# Substitutions in a minibinder against a GCN5-related N-acetyltransferase

The surface covered on this Arcanobacterium GCN5-related N-acetyltransferase spans several β-strands that mix hydrophobic and charged side chains, along with helices and loops rich in aromatic and acidic residues. All structures and outcomes here were computed rather than measured, with each change in binding reflecting how a structure prediction model judged the interface.

Target sequence: MKSLDSCVPATIAGYSVRIPPVSWAGRIADFDRGAFGRDAWPESLWRDELGGAERTYLLLEDEPDPLRSLGEIVAVGGVSYYDDAEILTIAVSPHFRRRGIGHQLLAALLNIAEFYGANRAFLEVRAAHKGVQKMYADAGFRQIAVRKRYYSDDDAVVMLRES

Starting binder, 83 residues: MTREELLEVLRELHERNPFAEYLFLGPDGVVLFTSPEDAAEHFEDPEDIEAAIDMLESGRTSVELSGGVRFYYRPKRFPKPAA

A model of the two together, with the target as the first chain:
């Protein structure tokens, strides 16, 4: 019988992968603000999410020096699979973009959802972010709806993937 | 089961998840609602109402309705960040 650890790759795009502890909520909230600005989640929500049931967050780190306590956060992504799956977030540091990290992180999150039996996955993506929409389409997501003004300054495209 | 009973269930869920979505995905396309009132009003068939109540009370997030339509409840306490 497989466990969650068997579904989590050791590396993605050459960066170390781990499931972050709840104690990293502040560090992740700071990273999230850098990626999403006013649409970012506050630290209290990150604390709830990192400690929450039936969801998993993955954090990618630039290789930490053995003499340092922490590396630089490269990306964070999360998936829930209570019944139907939700891609909760995928955030890639601007300094590490255009290296296929988002695509590979998405694949890892979908694999976790499939391991827990979810046959469908939902997400939202900004209407203006056509390249990101194409990445999701290449992974088998299709647009099913638009939610007006879901983001502070944009609509959300709602996408669904069926296995 | 009645539409009023479904609405009561949806309202309670919506208080906990105010950014929730209610989707009907069928052969003729997709209908999306963001209010429990509009979602409950969209149901016509008593069997579909019963199936939706059973789904929601069991903690499931989707159920097959008549006519090849699948009803989805997507709970959200906050808007998700952009992907």
């Amino acid at each position: 019988m497989k466990s969650l650890d068997s579904c989590v790759p050791a590396t993605i795009a050459g960066y170390s992968v781990r499931i972050p502890p709840v104690s990293w909520a502040g560090r992740i909230a700071d990273f999230d603000r850098g990626a999403f600005g006013r649409d970012a989640w506050p630290e209290s929500l990150w604390r709830d999410e990192l400690g929450g049931a039936e969801r998993t967050y993955l954090l990618l780190e630039d290789e930490p020096d053995p003499l340092r306590s922490l590396g630089e956060i490269v990306a964070v992504g999360g998936v829930s699979y209570y019944d139907d799956a939700e891609i909760l977030t995928i955030a890639v540091s601007p300094h590490f973009r255009r290296r296929g990290i988002g695509h590979q992180l998405l694949a890892a999150l979908l694999n976790i959802a499939e391991f827990y039996g979810a046959n469908r996955a939902f997400l939202e993506v900004r209407a203006a972010h056509k390249g990101v929409q194409k990445m999701y389409a290449d992974a088998g997501f299709r647009q099913i709806a638009v939610r007006k003004r879901y983001y502070s300054d944009d609509d959300a495209v709602v996408m669904l993937r069926e296995s | 089961m009645t539409r009023e009973e479904l609405l009561e269930v949806l309202r309670e869920l919506h208080e906990r998840n105010p950014f929730a979505e209610y989707l009907f995905l069928g052969p003729d396309g997709v209908v999306l609602f963001t209010s429990p009132e509009d979602a409950a009003e969209h149901f016509e068939d008593p069997e579909d109402i019963e199936a939706a109540i059973d789904m929601l009370e069991s903690g499931r997030t989707s159920v097959e309705l008549s006519g090849g339509v699948r009803f989805y409840y997507r709970p959200k306490r906050f808007p998700k960040p952009a992907a």

At the start, binder T61 lay against target D83 and D84, binder Y72 and R74 rested on target F122, and the binder's C-terminal tail reached target F36, W41 and Y150. Each variant was built on the running best and compared with it.

## F19L, R77P, P81V and A83S

These four substitutions gave a poorer predicted binder and were dropped. Proline at binder position 77 gave up a salt bridge to target D48. Binder V81 kept target F36 but traded W41 for R126 and Y151, while binder S83 gained a backbone hydrogen bond to target I90. Position 19 made no steady contact either way. No single cause could be isolated.

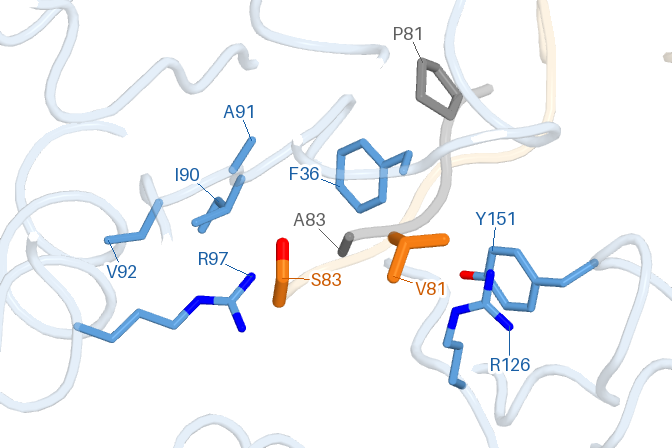
A83S and P81V near target F36, I90, R126 and Y151, with the old binder overlaid on the new pose, old side chains gray, new ones orange and target residues blue. Only one of the repeated predictions is pictured each time, with dashes for its possible hydrogen bonds; the description keeps to bonds found in a majority of the models.

## F19E, T34E, T61K and Y72W

By the model, this variant was far less likely to bind, and it was discarded. Binder T61 had hydrogen-bonded to target D83 and D84, and binder Y72 had lain against target D84, R120 and F122. Larger residues may have fitted badly there, but the variant could not be placed reliably, so its contacts were unknown.

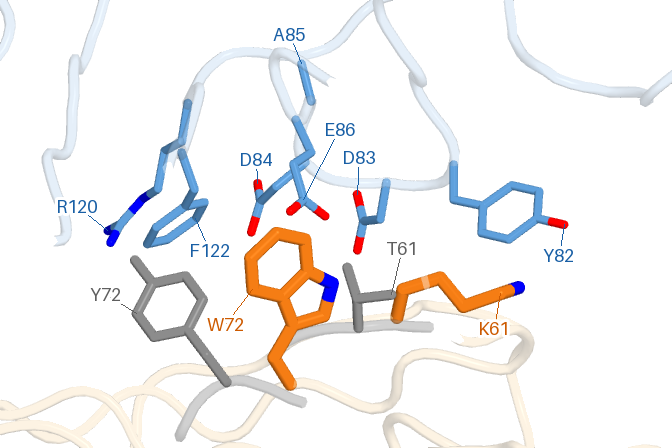
Y72W and T61K with target D83, D84, R120 and F122.

## T61K and A82K

Predicted affinity fell sharply with this pair, so the starting design remained the running best. Despite the acidic neighborhood, binder K61 kept only a backbone hydrogen bond to target D83, losing threonine's other contacts. Binder K82 reached target L123, E124 and V125 and bonded to the backbone of I87 and L88. Losing threonine's fit or confining a charged lysine could each have been costly.

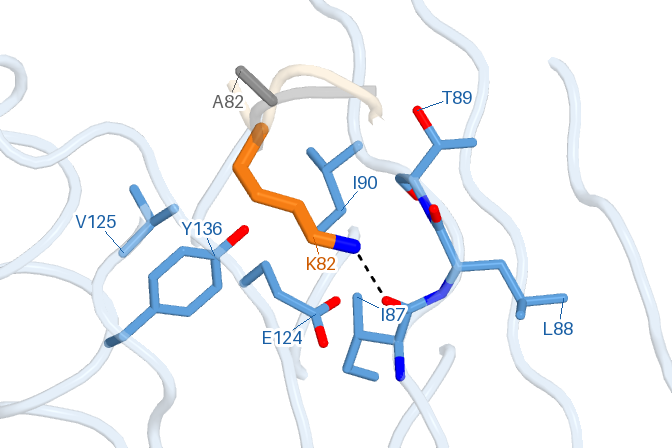
A82K among target I87, L88, E124 and V125.

## T34E and A83G

This pair made a better predicted binder and became the running best. Binder T34 had only grazed target R147, whereas the longer, negative glutamate lay against it and formed a salt bridge. Binder position 83 touched the target lightly before and after. The new charge pair was a plausible explanation, although neither substitution was tested alone.

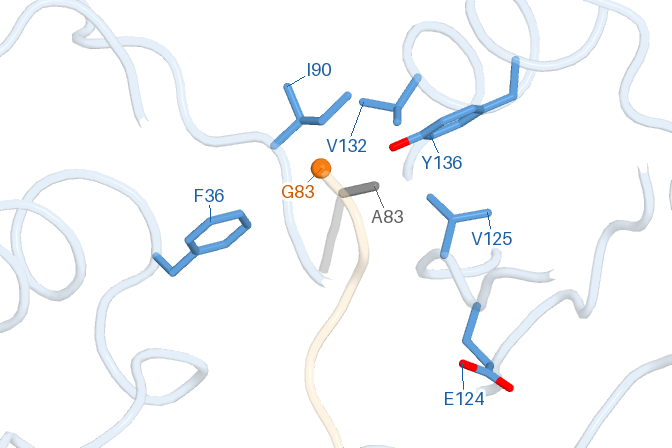
A83G near target F36, I90, V132 and Y136.

## E21F

Predicted affinity rose with E21F, which was carried forward. Binder E21 had formed a salt bridge with target R147 but also sat near the negative target E124. Phenylalanine kept contact with R147 and added target V158. Relieving repulsion while covering a hydrophobic side chain probably outweighed the lost salt bridge.

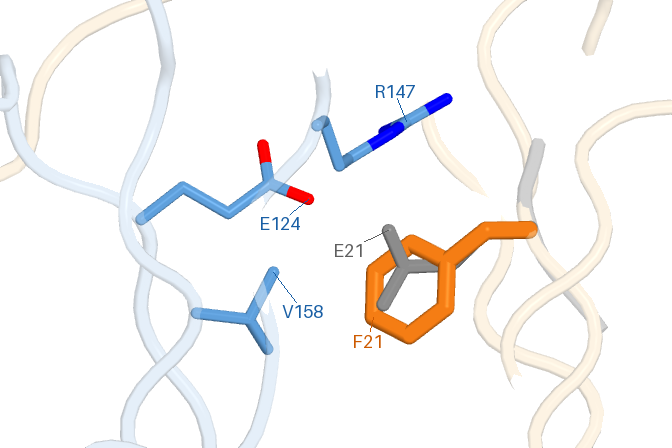
E21F with target E124, R147 and V158.

## F21W

Tryptophan at the same position was expected to hurt, so F21 stayed. Binder W21 retained target R147 and V158, added F122 and hydrogen-bonded to E124. These contacts did not explain the decline, though the larger ring may have fitted less comfortably.

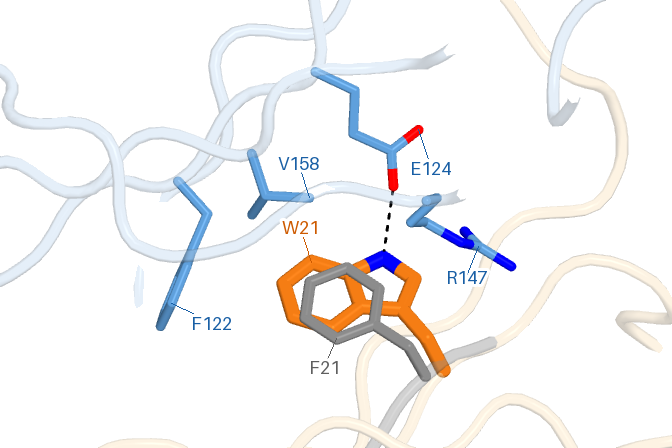
F21W with target F122, E124, R147 and V158.

## F19Y, L25E, P79K and K80R

This set left predicted affinity about level and was not kept. Binder Y19 and R80 largely preserved their predecessors' contacts, including the salt bridge from position 80 to target D32. Binder K79 bonded to the backbone of target Y150. Binder E25 paired with target R142 but approached target E162, so attraction and repulsion may have cancelled.

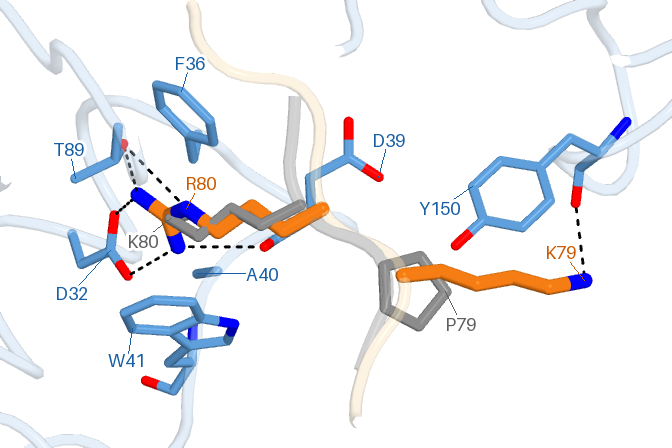
K80R and P79K with target D32, F36, W41 and Y150.

## L23Y, R60L, T61S and R74M

A far poorer predicted binder resulted, and it was set aside. Binder M74 still touched target E86 and F122 but could not form arginine's salt bridge to E86. Binder Y23 and L60 kept the old partners, and binder S61 gained hydrogen bonds to target D83 and D84. The contacts offered no clear account of so large a drop.

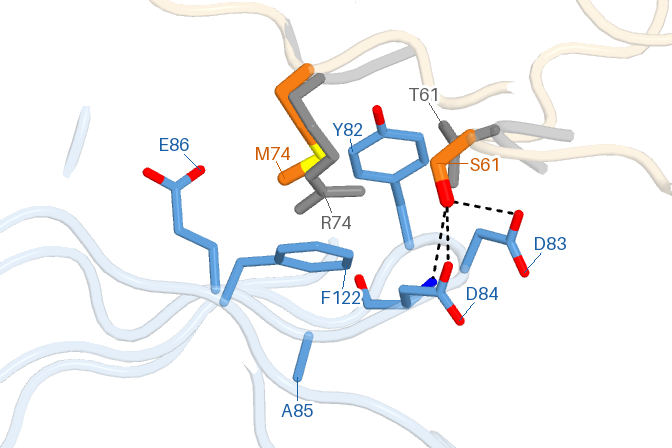
T61S and R74M with target D83, D84, E86 and F122.

## P79K

Alone, P79K was expected neither to help nor to hurt, and the running best stood. Binder P79 had rested on target Y150 and Y151. Lysine lost Y151 but made backbone-mediated hydrogen bonds with target W41 and Y150, apparently an even exchange.

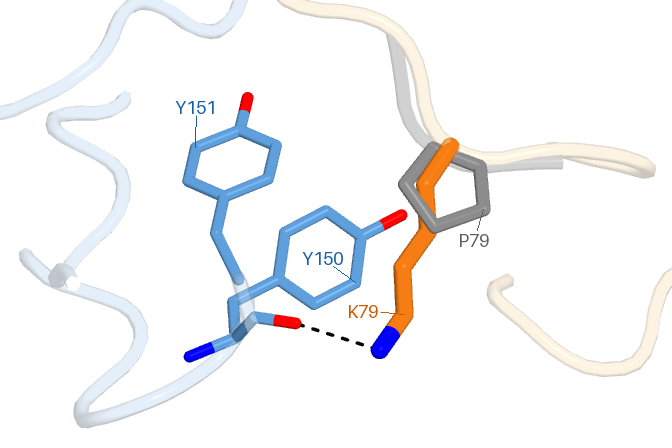
P79K beside target Y150 and Y151.

## E34Y, G59V, R77F and K80S

The model made this variant much less likely to bind, and it was dropped. Binder positions 34, 77 and 80 lost their salt bridges to target R147, D48 and D32, respectively. The short binder S80 also left target F36, W41 and T89, where lysine's long chain had lain. New contacts, such as binder V59 against target Y82, seemingly could not compensate.

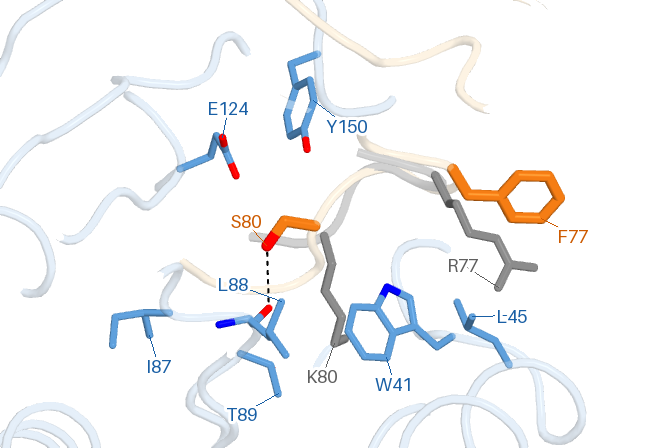
K80S and R77F with target W41, L45, T89 and Y150.

## F78Y

Predicted affinity hardly moved with F78Y, which was not adopted from this variant. Either binder ring rested on target L45, and the added hydroxyl found no partner, suggesting that the ring supplied the contact.

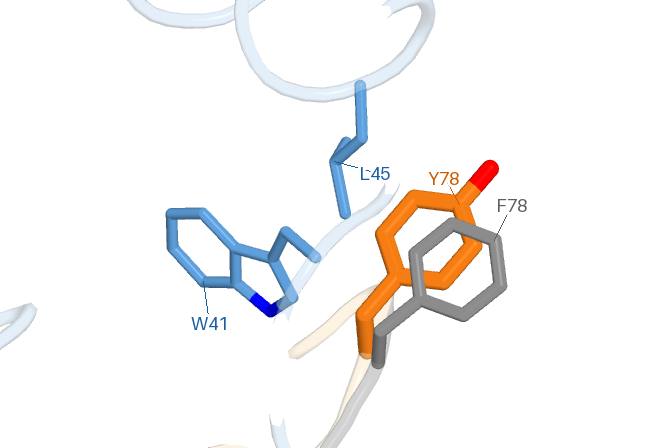
F78Y beside target W41 and L45.

## F19R, A20V, R70T and P81N

These substitutions were expected to hurt greatly and were discarded. Binder R19 lost the aromatic contact with target Y150, binder T70 no longer reached target R120, and position 20 stayed marginal. Binder N81 gained backbone hydrogen bonds but lost proline's packing against target R126 and Y151. Lost packing may have mattered more, since new hydrogen bonds often merely replace bonds to water.

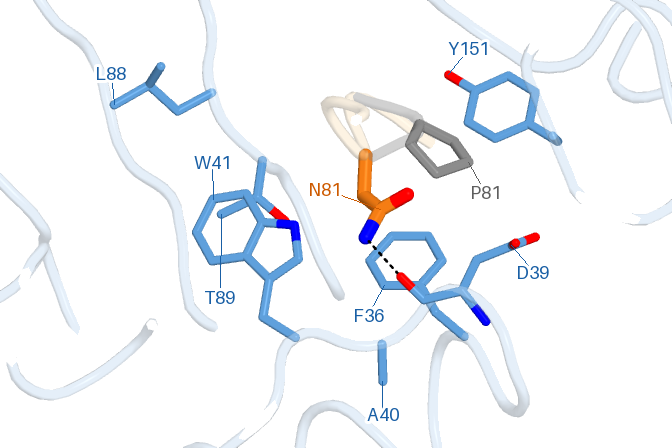
P81N with target F36, D39, L88, T89 and Y151.

## E12R, Y72F, F78Y and P79K

Together these were more likely to bind, by the model, and the variant became the running best. Binder F72 lay on target R120 and F122 as tyrosine had, binder Y78 stayed on target L45, and binder K79 bonded to the backbone of target Y150. Binder R12 made no lasting contact. F78Y and P79K had each been neutral alone, pointing to E12R, Y72F or a combined effect, but the contacts did not settle which.

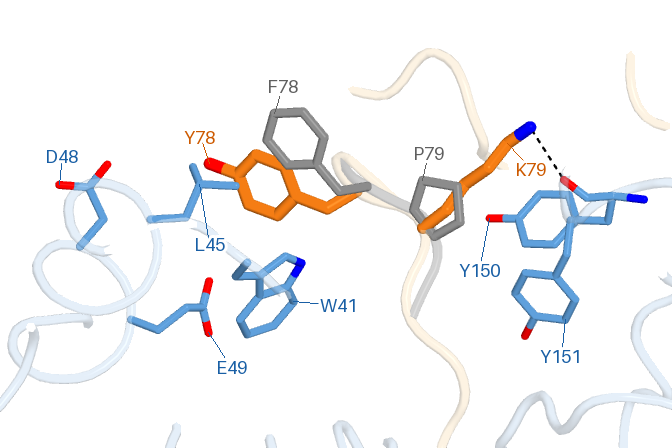
F78Y and P79K with target L45, Y150 and Y151.

## R60N and R74E

This pair gave a comparable predicted binder and was not retained. Binder E74 replaced the salt bridge to target E86 with a like-charge approach, yet still lay against target F122. Binder N60 made closer contact with target D83. Either the salt bridge mattered little or other changes offset its loss, which cautions against blaming it for the earlier R74M variant's result.

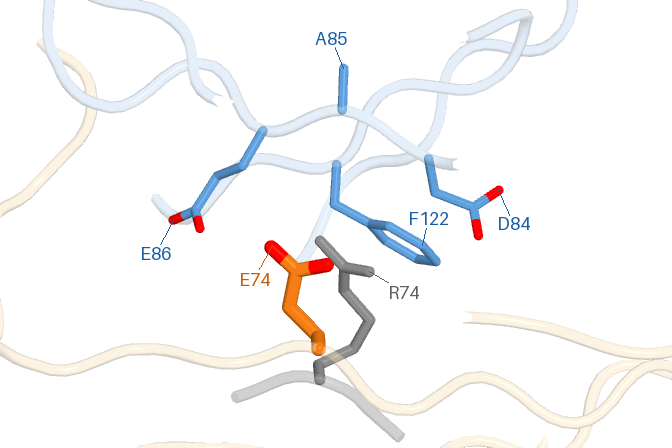
R74E near target E86 and F122.

## S62W and K79I

Predicted affinity stayed about the same, leaving the running best unchanged. Binder W62 exchanged a hydrogen bond to target R120 for packing against it, and binder I79 lay on target Y150 and Y151. Both positions seemed to accept polar or hydrophobic contacts.

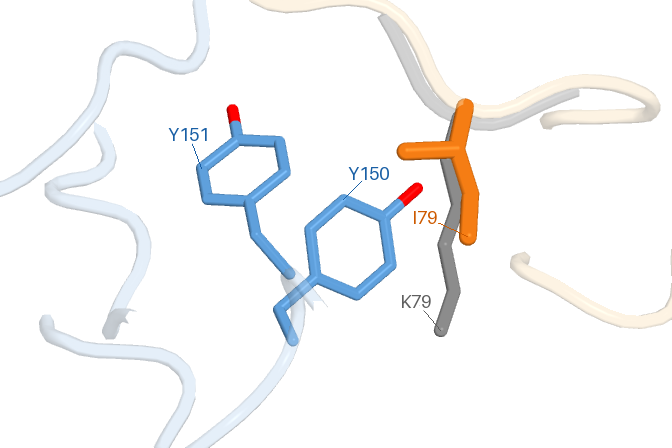
K79I beside target Y150 and Y151.

## R70M, F72A, K79H and G83A

Predicted affinity fell with this set, and it was not kept. Binder A72 lost the ring's packing on target R120 and scarcely reached F122. Meanwhile, binder M70 rested on target R120, binder H79 on target Y150 and Y151, and binder A83 on target I90 and Y136. Removing the ring was a plausible cause, though not an isolated one.

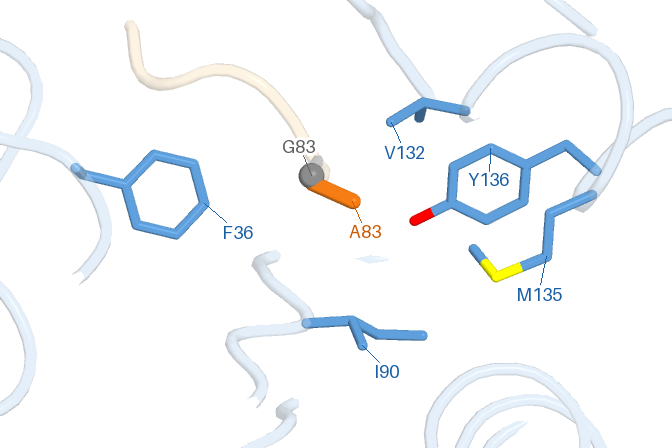
G83A near target I90, V132 and Y136.

## The overall best design

The best design carried E12R, E21F, T34E, Y72F, F78Y, P79K and A83G. It was a far better predicted binder than the start, with a confidently modelled interface.

Final sequence: MTREELLEVLRRLHERNPFAFYLFLGPDGVVLFESPEDAAEHFEDPEDIEAAIDMLESGRTSVELSGGVRFFYRPKRYKKPAG

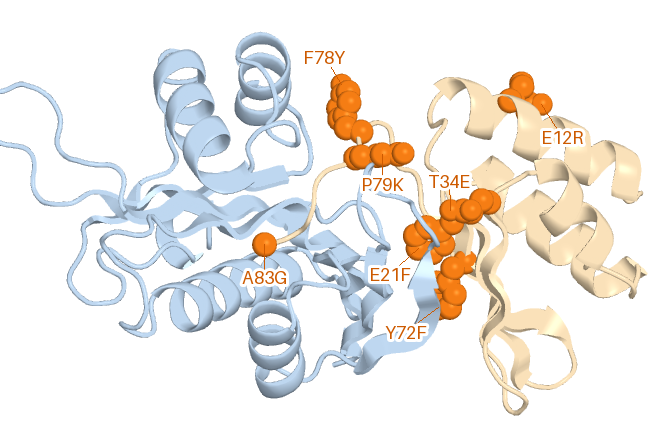
The final complex, with the target pale blue, the binder pale orange and side chains that differ from the start as orange spheres.

## What this target wants from a binder

The predictions favored hydrophobic binder side chains against the target's strands: F21 on target R147 and V158, L23 on target F122 and I144, and F72 on target R120 and F122. The cleanest evidence came from position 21, where phenylalanine beat both glutamate and tryptophan. Around this patch, the favored design paired an acidic E34 with target R147 and kept a small, hydrogen-bonding T61 at target D83.

In the binder's tail, the predictions favored a long, positive residue at 80, lying across target F36 and W41 and pairing with D32, followed by compact P81, A82 and G83. Binder positions 62, 78 and 79 appeared tolerant.

Besides tryptophan at 21, the predictions argued against lysine at 61 or 82, alanine at 72, serine at 80, and valine or asparagine at 81. These warnings are less certain, because each came from variants carrying several substitutions.